# Nanobody substitutions at a glutaredoxin helix and its neighbouring strands

A methionine on a helix of Pseudomonas glutaredoxin, the target, lies among aromatic and aliphatic side chains of the nanobody binder. All structures here are computed, and so are the effects on binding, with no experiment to check either.

Target sequence: MKITLVKKVLADGQDCAKCKDVQRLLERGGHLQRIDRVMVADERNPASAGWMVAQHYGVDTAPFFVVRHDDGSEQVYTVFHEFLHQVLEAQ

Starting binder: QLQLVESGGGLVQAGGSLRLSCTASGSTDSMGWFRQGPGKEREFVAYIRISDGYTYYADSVKGRFTISRDNAKNTLYLQMNSLKSEDTAVYYCAALVLSPSPLFVWGKGTRVTVSS

Structure prediction before any mutation:
């Protein structure tokens, strides 16, 4: 299982507010090491990797998580509580 | 490593047409075209998702540019019609590969100059 966090960086160079909150919650819960990759949708750079990932999954909000399983199946989580419960705390 | 090679850039008169190509050395999950004009920031042009062919365009090129892909050749195309001077830029191919882990790759670019 591979977990990708996609977050948004605003025009002022800071993470979006929800992205900061999610990062803090992951750190406090000891889950940060469960994230295999972080990709950034940067408002200052429309050519950022996170922008293309968001387009690929049809997601218009940040942060979100892409969970890729060993059988090639994928799930996208746009609600942190669902990701926490169904992925991080489920095993 | 995944490599992207663009071609088809050149000098063209306003109102003319040009087709860009980008050949990928391996499989991709989505691809796109970006461009950077003189003294400007790099901007999005067109996107295609490989699995189902879904496309998305910047407003500035809608109706004039068409992105497409030949899956057998791993080749991405950008058909540019009704070219304007503001389309003058270096055009970059980009690709996203999600498995086994996410990788985002740029080509080196191909120059398009639109003369009035």
């Amino acid at each position: 299982m591979k977990i990708t966090l996609v977050k948004k960086v605003l025009a002022d160079g800071q993470d979006c507010a929800k992205c900061k909150d999610v990062q803090r919650l992951l750190e406090r819960g000891g889950h940060l090491q469960r994230i295999d990759r972080v990709m950034v949708a940067d408002e200052r750079n429309p050519a950022s990797a996170g922008w293309m990932v968001a387009q690929h999954y049809g997601v218009d909000t940040a942060p979100f998580f892409v969970v890729r399983h060993d059988d090639g199946s994928e799930q996208v989580y746009t609600v942190f509580h669902e990701f926490l419960h169904q992925v991080l705390e489920a095993q | 490593q995944l490599q992207l090679v663009e071609s088809g850039g050149g000098l063209v008169q306003a109102g003319g047409s040009l087709r860009l190509s980008c050949t990928a050395s391996g499989s991709t999950d989505s691809m796109g075209w970006f461009r950077q004009g003189p003294g400007k920031e790099r901007e999005f042009v067109a996107y295609i998702r490989i699995s189902d062919g879904y496309t998305y365009y910047a407003d500035s090129v809608k109706g004039r540019f068409t992105i497409s892909r030949d899956n057998a050749k791993n080749t991405l195309y950008l058909q540019m019609n009704s070219l304007k001077s503001e389309d003058t830029a270096v055009y970059y191919c980009a690709a996203l590969v999600l498995s086994p882990s996410p990788l985002f790759v740029w080509g080196k670019g191909t120059r398009v100059t639109v003369s009035s």

That methionine, target M52, meets binder F34, Y47, L96 and F104. The binder's CDR3 loop also reaches target T4, R37, M39 and R68 on nearby strands. Each mutant is built on and compared with the parent sequence, the best binder so far.

## The helix around target M52

The variant with S to Y at position 30 and F to H at position 104 is predicted to bind worse. In the parent, binder F104 rests against target A49 and M52, while binder S30 grazes target M52 and H56. Histidine may be too polar for this patch, but the mutant has no reliable pose.

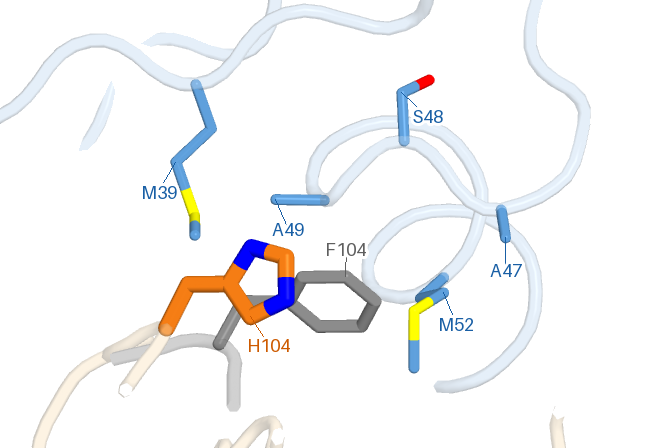
F to H at position 104 near target A49 and M52, with the old side chain gray, the new one orange and target residues blue. Only one of the repeated predictions is pictured each time, with dashes for its possible hydrogen bonds; the description keeps to bonds found in a majority of the models.

Should the binder carry S to T at position 30 and S to L at position 99, its affinity is expected to fall. Binder S99 originally lies against target R68. Both side chains grow, but the modelled complex is too uncertain to show which matters.

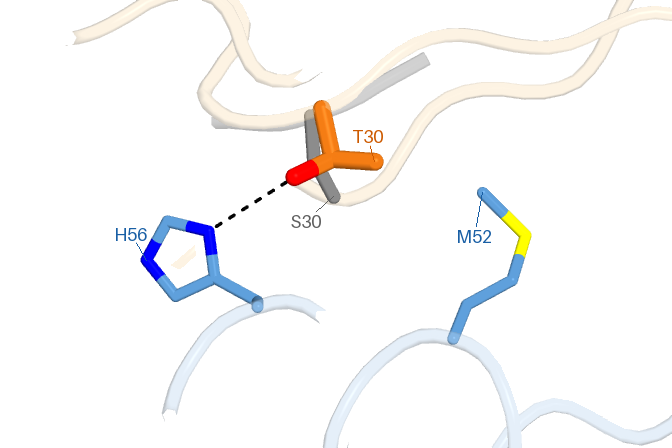
S to T at position 30, beside target M52 and H56.

Given M to F at position 31 and Y to W at position 47, the model expects diminished binding. In the parent, binder M31 only brushes target M52, whereas binder Y47 contacts target M52 and Q55 and hydrogen-bonds to the H56 backbone. Tryptophan might disrupt that bond, though its placement is unresolved.

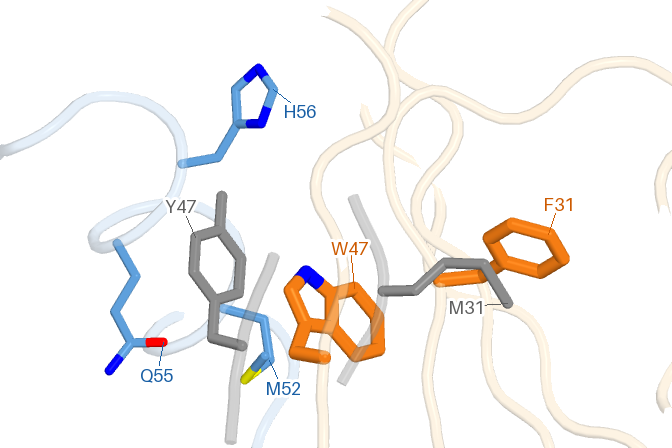
Y to W at position 47 and M to F at position 31, with target M52, Q55 and H56.

Modelled with the target, the mutant with R to T at position 49 and Y to Q at position 56 seems a weaker binder. Binder R49 normally hydrogen-bonds to the target H56 backbone, and binder Y56 skims target W51 and Q55. Threonine is probably too short for that bond, but no dependable pose confirms this.

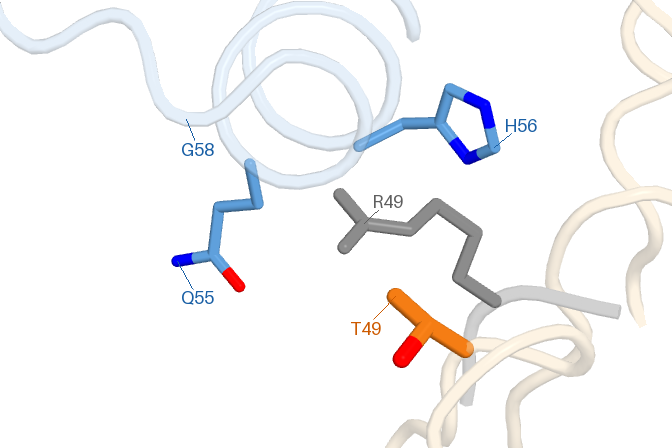
R to T at position 49, near target Q55, H56 and G58.

## CDR3 across the strands and helix

The variant with S to L at position 101 is predicted to bind far better. Serine's hydrogen bond to target R37 gives way to packing against target K2, D36 and R37. Leucine plausibly covers the hydrocarbon portions of these charged side chains. Elsewhere, binder S30 gains a hydrogen bond to target H56, binder L96 reaches the same histidine, and binder Y56 settles against target Q55. This mutant becomes the parent sequence.

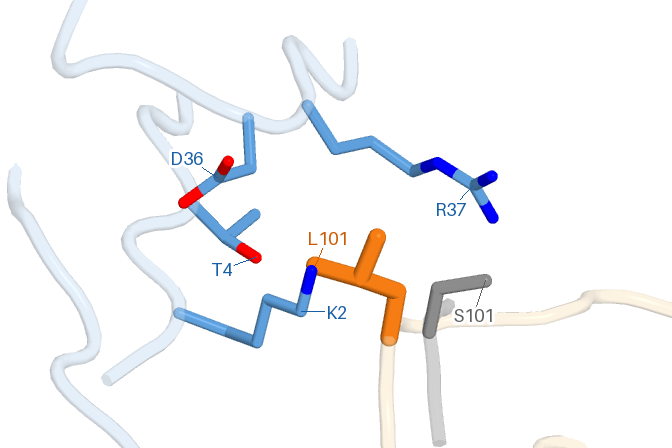
S to L at position 101, among target K2, T4, D36 and R37.

With Y to V at position 56 and F to L at position 104, computed affinity rises. Binder V56 gives up tyrosine's packing against target W51 and Q55, while binder L104 keeps contact with target A49 and M52. Leucine may fit that patch more comfortably, but neither substitution is isolated. Both carry forward.

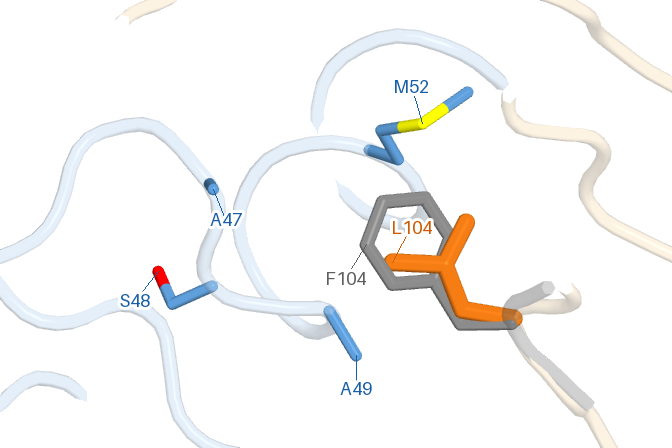
F to L at position 104, beside target A49 and M52.

Given L to T at position 98 and L to V at position 104, the model expects essentially unaltered binding. Binder T98 keeps target H56 but loses Y57, and binder V104 still meets target A49 and M52. Binder Y47 gains target W51, and binder R49 bonds to the target Q55 backbone, perhaps compensating. The parent stays.

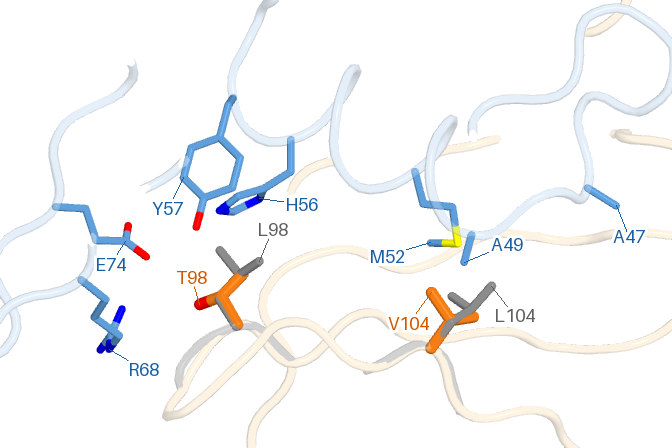
L to T at position 98 and L to V at position 104, with target A49, M52, H56 and Y57.

The mutant with L to V at position 98 and S to L at position 99 looks weaker in the model. Binder position 98 still contacts target H56 and Y57, and position 99 still contacts target R68, so the contacts leave the decline unexplained.

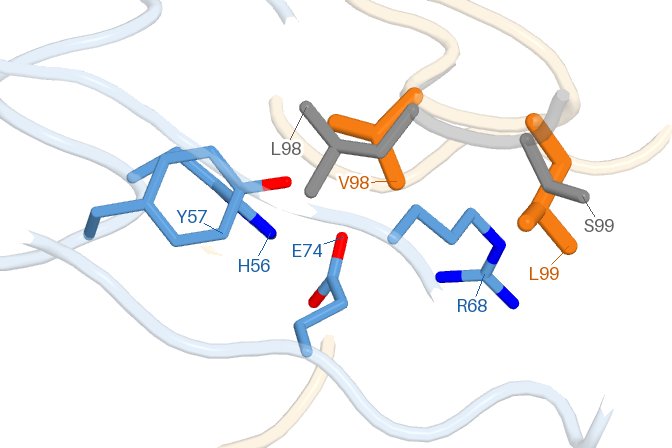
L to V at position 98 and S to L at position 99, near target H56, Y57 and R68.

## CDR1 and the CDR3 tip

The variant with M to W at position 31 is predicted to bind about as well, and is not kept. Either side chain only grazes target M52, so the larger ring apparently adds little useful surface.

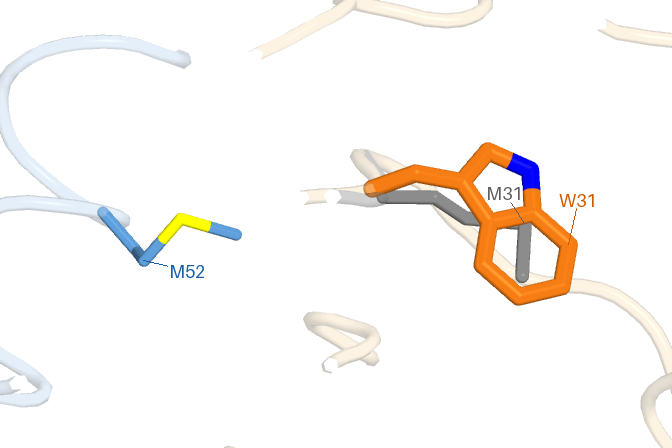
M to W at position 31, beside target M52.

Should the binder carry L to Y at position 98 and L to D at position 103, its predicted affinity falls sharply. Binder Y98 leaves target H56, hydrogen-bonds to target Y57 and reaches target R68. Binder D103 turns a marginal contact with target R37 into a salt bridge. These polar gains may not repay the cost of shedding water.

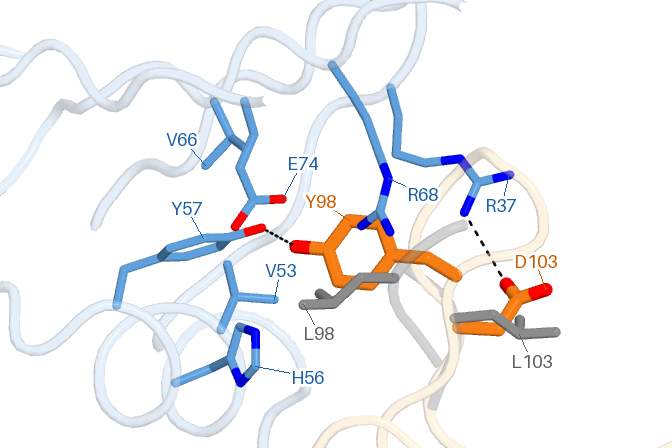
L to Y at position 98 and L to D at position 103, with target R37, H56, Y57 and R68.

Given D to T at position 29, the model expects diminished binding. Threonine sits more closely against target H56, but binder R49 shifts its hydrogen bond from the backbone of target H56 to that of Q55. Losing the original bond may outweigh the new packing.

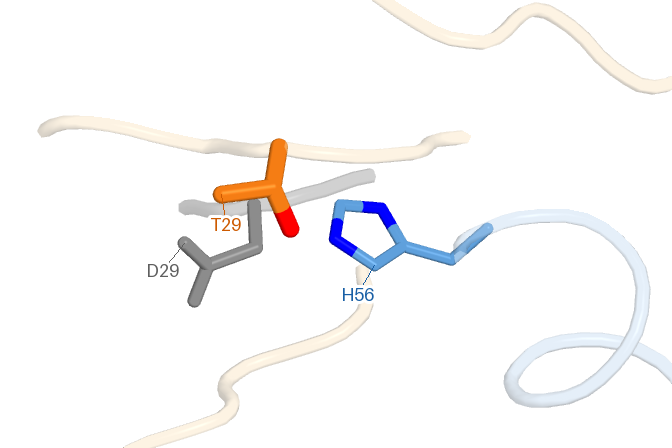
D to T at position 29, next to target H56.

In the model, S to Y at position 30 with L to H at position 101 gives a much weaker binder, with no trustworthy pose. The pair removes both the serine that bonds to target H56 and the leucine that covers target K2, D36 and R37. Either loss could matter.

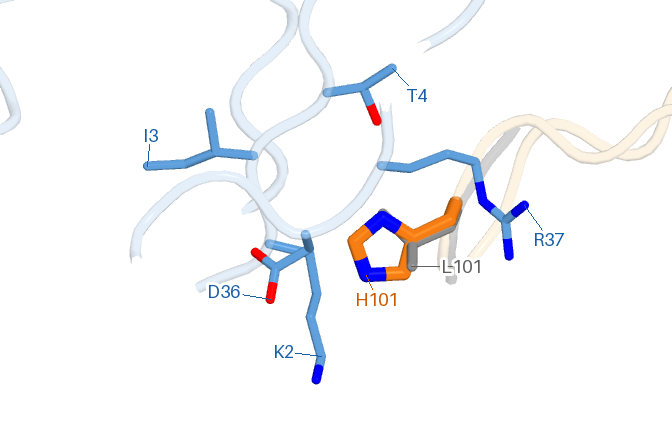
L to H at position 101, near target K2, D36 and R37.

The variant with L to V at position 98 and L to D at position 101 is predicted to bind far worse. Binder D101 forms a salt bridge with target R37 but abandons K2 and D36, and binder P102 loses target T4 and its backbone hydrogen bond to target R37. Binder V98 trades target Y57 for a backbone bond to target R68. Charge pairing seems a poor replacement for leucine's coverage, although valine may contribute.

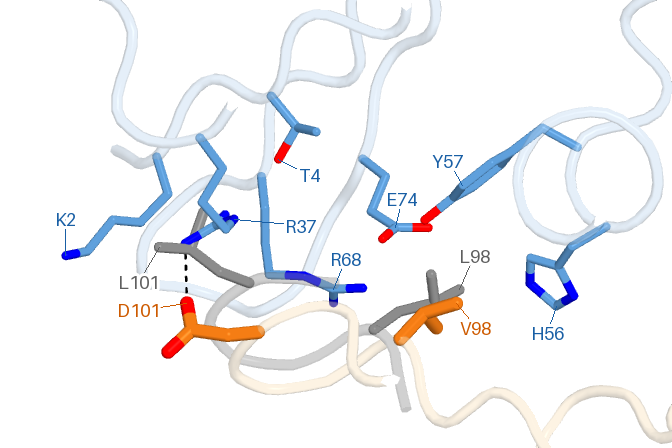
L to D at position 101 and L to V at position 98, with target K2, R37, H56 and R68.

With M to E at position 31, computed affinity holds steady and the parent is retained. Glutamate, like methionine and tryptophan, scarcely reaches target M52, suggesting a tolerant, peripheral position.

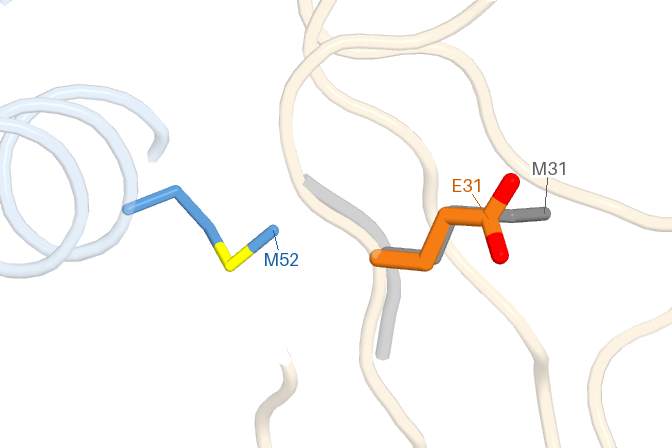
M to E at position 31, near target M52.

Given P to D at position 100, the model expects reduced binding. Aspartate stays at the fringe of target K2 and R68 without forming a salt bridge. Proline may matter mainly by shaping the loop.

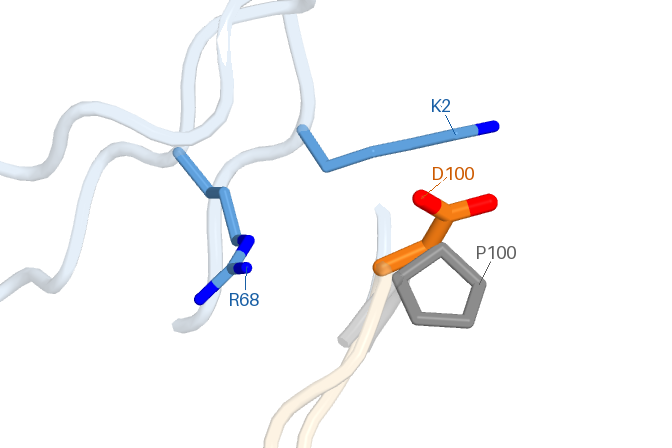
P to D at position 100, beside target K2 and R68.

Modelled in complex, the mutant with L to W at position 101 appears far weaker. Tryptophan still contacts target K2, D36 and R37, but neighbouring binder P102 loses target T4. The bulky ring may push the loop off the strands.

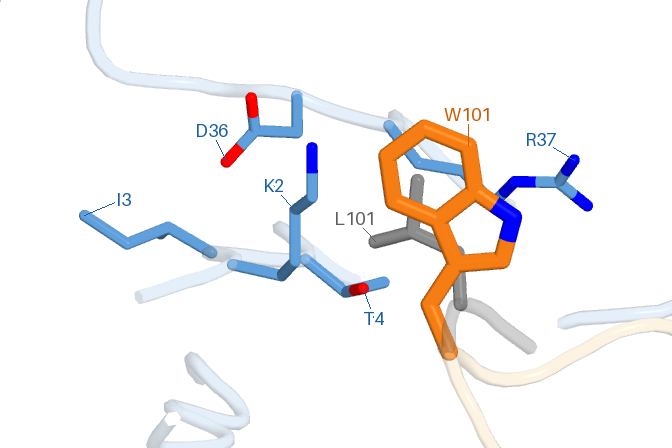
L to W at position 101, among target K2, T4, D36 and R37.

## The helix end at target H56 and Y57

The variant with D to G at position 29 and L to Y at position 96 is predicted to bind far worse. In the parent, binder L96 nestles against target M52, V53 and H56, while binder D29 is peripheral. Tyrosine could crowd the helix, or glycine could loosen CDR1; the mutant cannot be placed reliably.

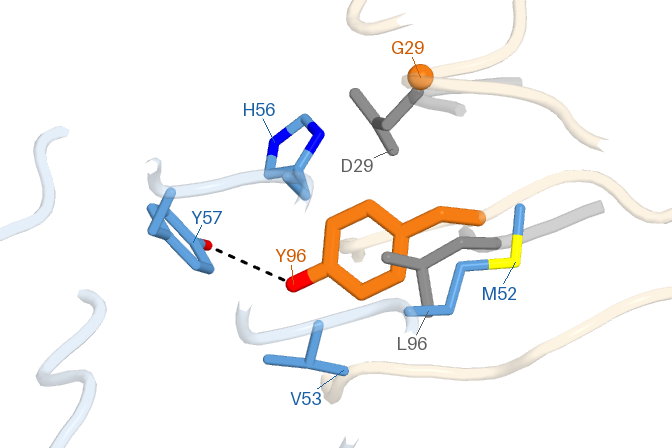
L to Y at position 96 and D to G at position 29, with target M52, V53 and H56.

Should the binder carry V to D at position 56 and L to T at position 98, its affinity is expected to rise. Binder D56, like valine, only skims target Q55, and binder T98 retains target H56 and Y57. Binder S30 now lies against target M52, and binder R49 adds a bond to the target Q55 backbone, though that bond also appears in poorer mutants. A small polar residue may suit this edge, but the gain belongs to the pair. Both are kept.

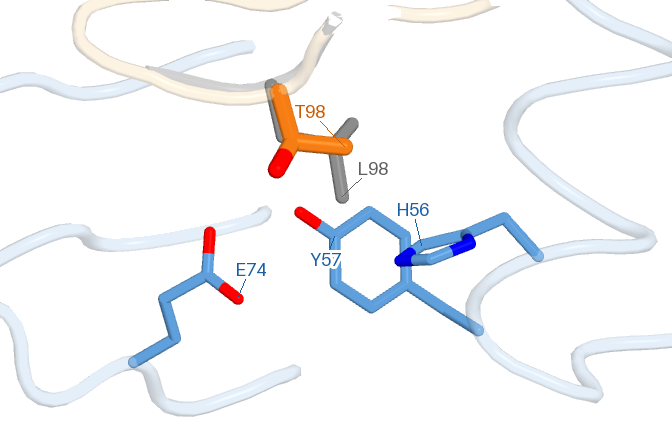
L to T at position 98, near target H56, Y57 and E74.

## The assembled interface

The best design overall: QLQLVESGGGLVQAGGSLRLSCTASGSTDSMGWFRQGPGKEREFVAYIRISDGYTDYADSVKGRFTISRDNAKNTLYLQMNSLKSEDTAVYYCAALVTSPLPLLVWGKGTRVTVSS

It differs from the start at binder D56, T98, L101 and L104, and is predicted to bind far better, with a confidently modelled interface.

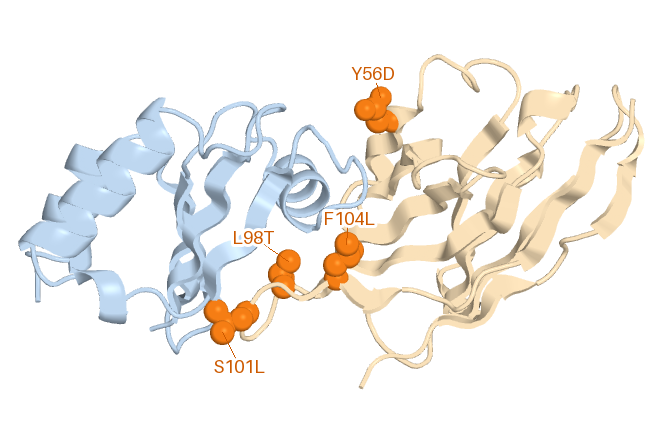
The final complex, with the target pale blue, the binder pale orange and side chains that differ from the start as orange spheres.

The predictions favor hydrophobic cover around target M52, supplied by binder F34, Y47, L96 and L104, with binder W106 against target A47. At the helix end they favor hydrogen bonds to target H56 from binder S30, Y47 and R49, and threonine at binder position 98 when paired with aspartate at 56.

On the strands, the clearest predicted preference is leucine at binder position 101, between prolines 100 and 102. Serine and tryptophan each fare far worse there, as do paired substitutions containing histidine or aspartate. Binder position 31 offers little to gain. The predictions disfavor the mutants that put tyrosine at binder position 30, 96 or 98, and those that trade a leucine for a salt bridge to target R37, though each comes with another substitution. Even on this target's charged strands, they favor a nonpolar side chain of moderate size.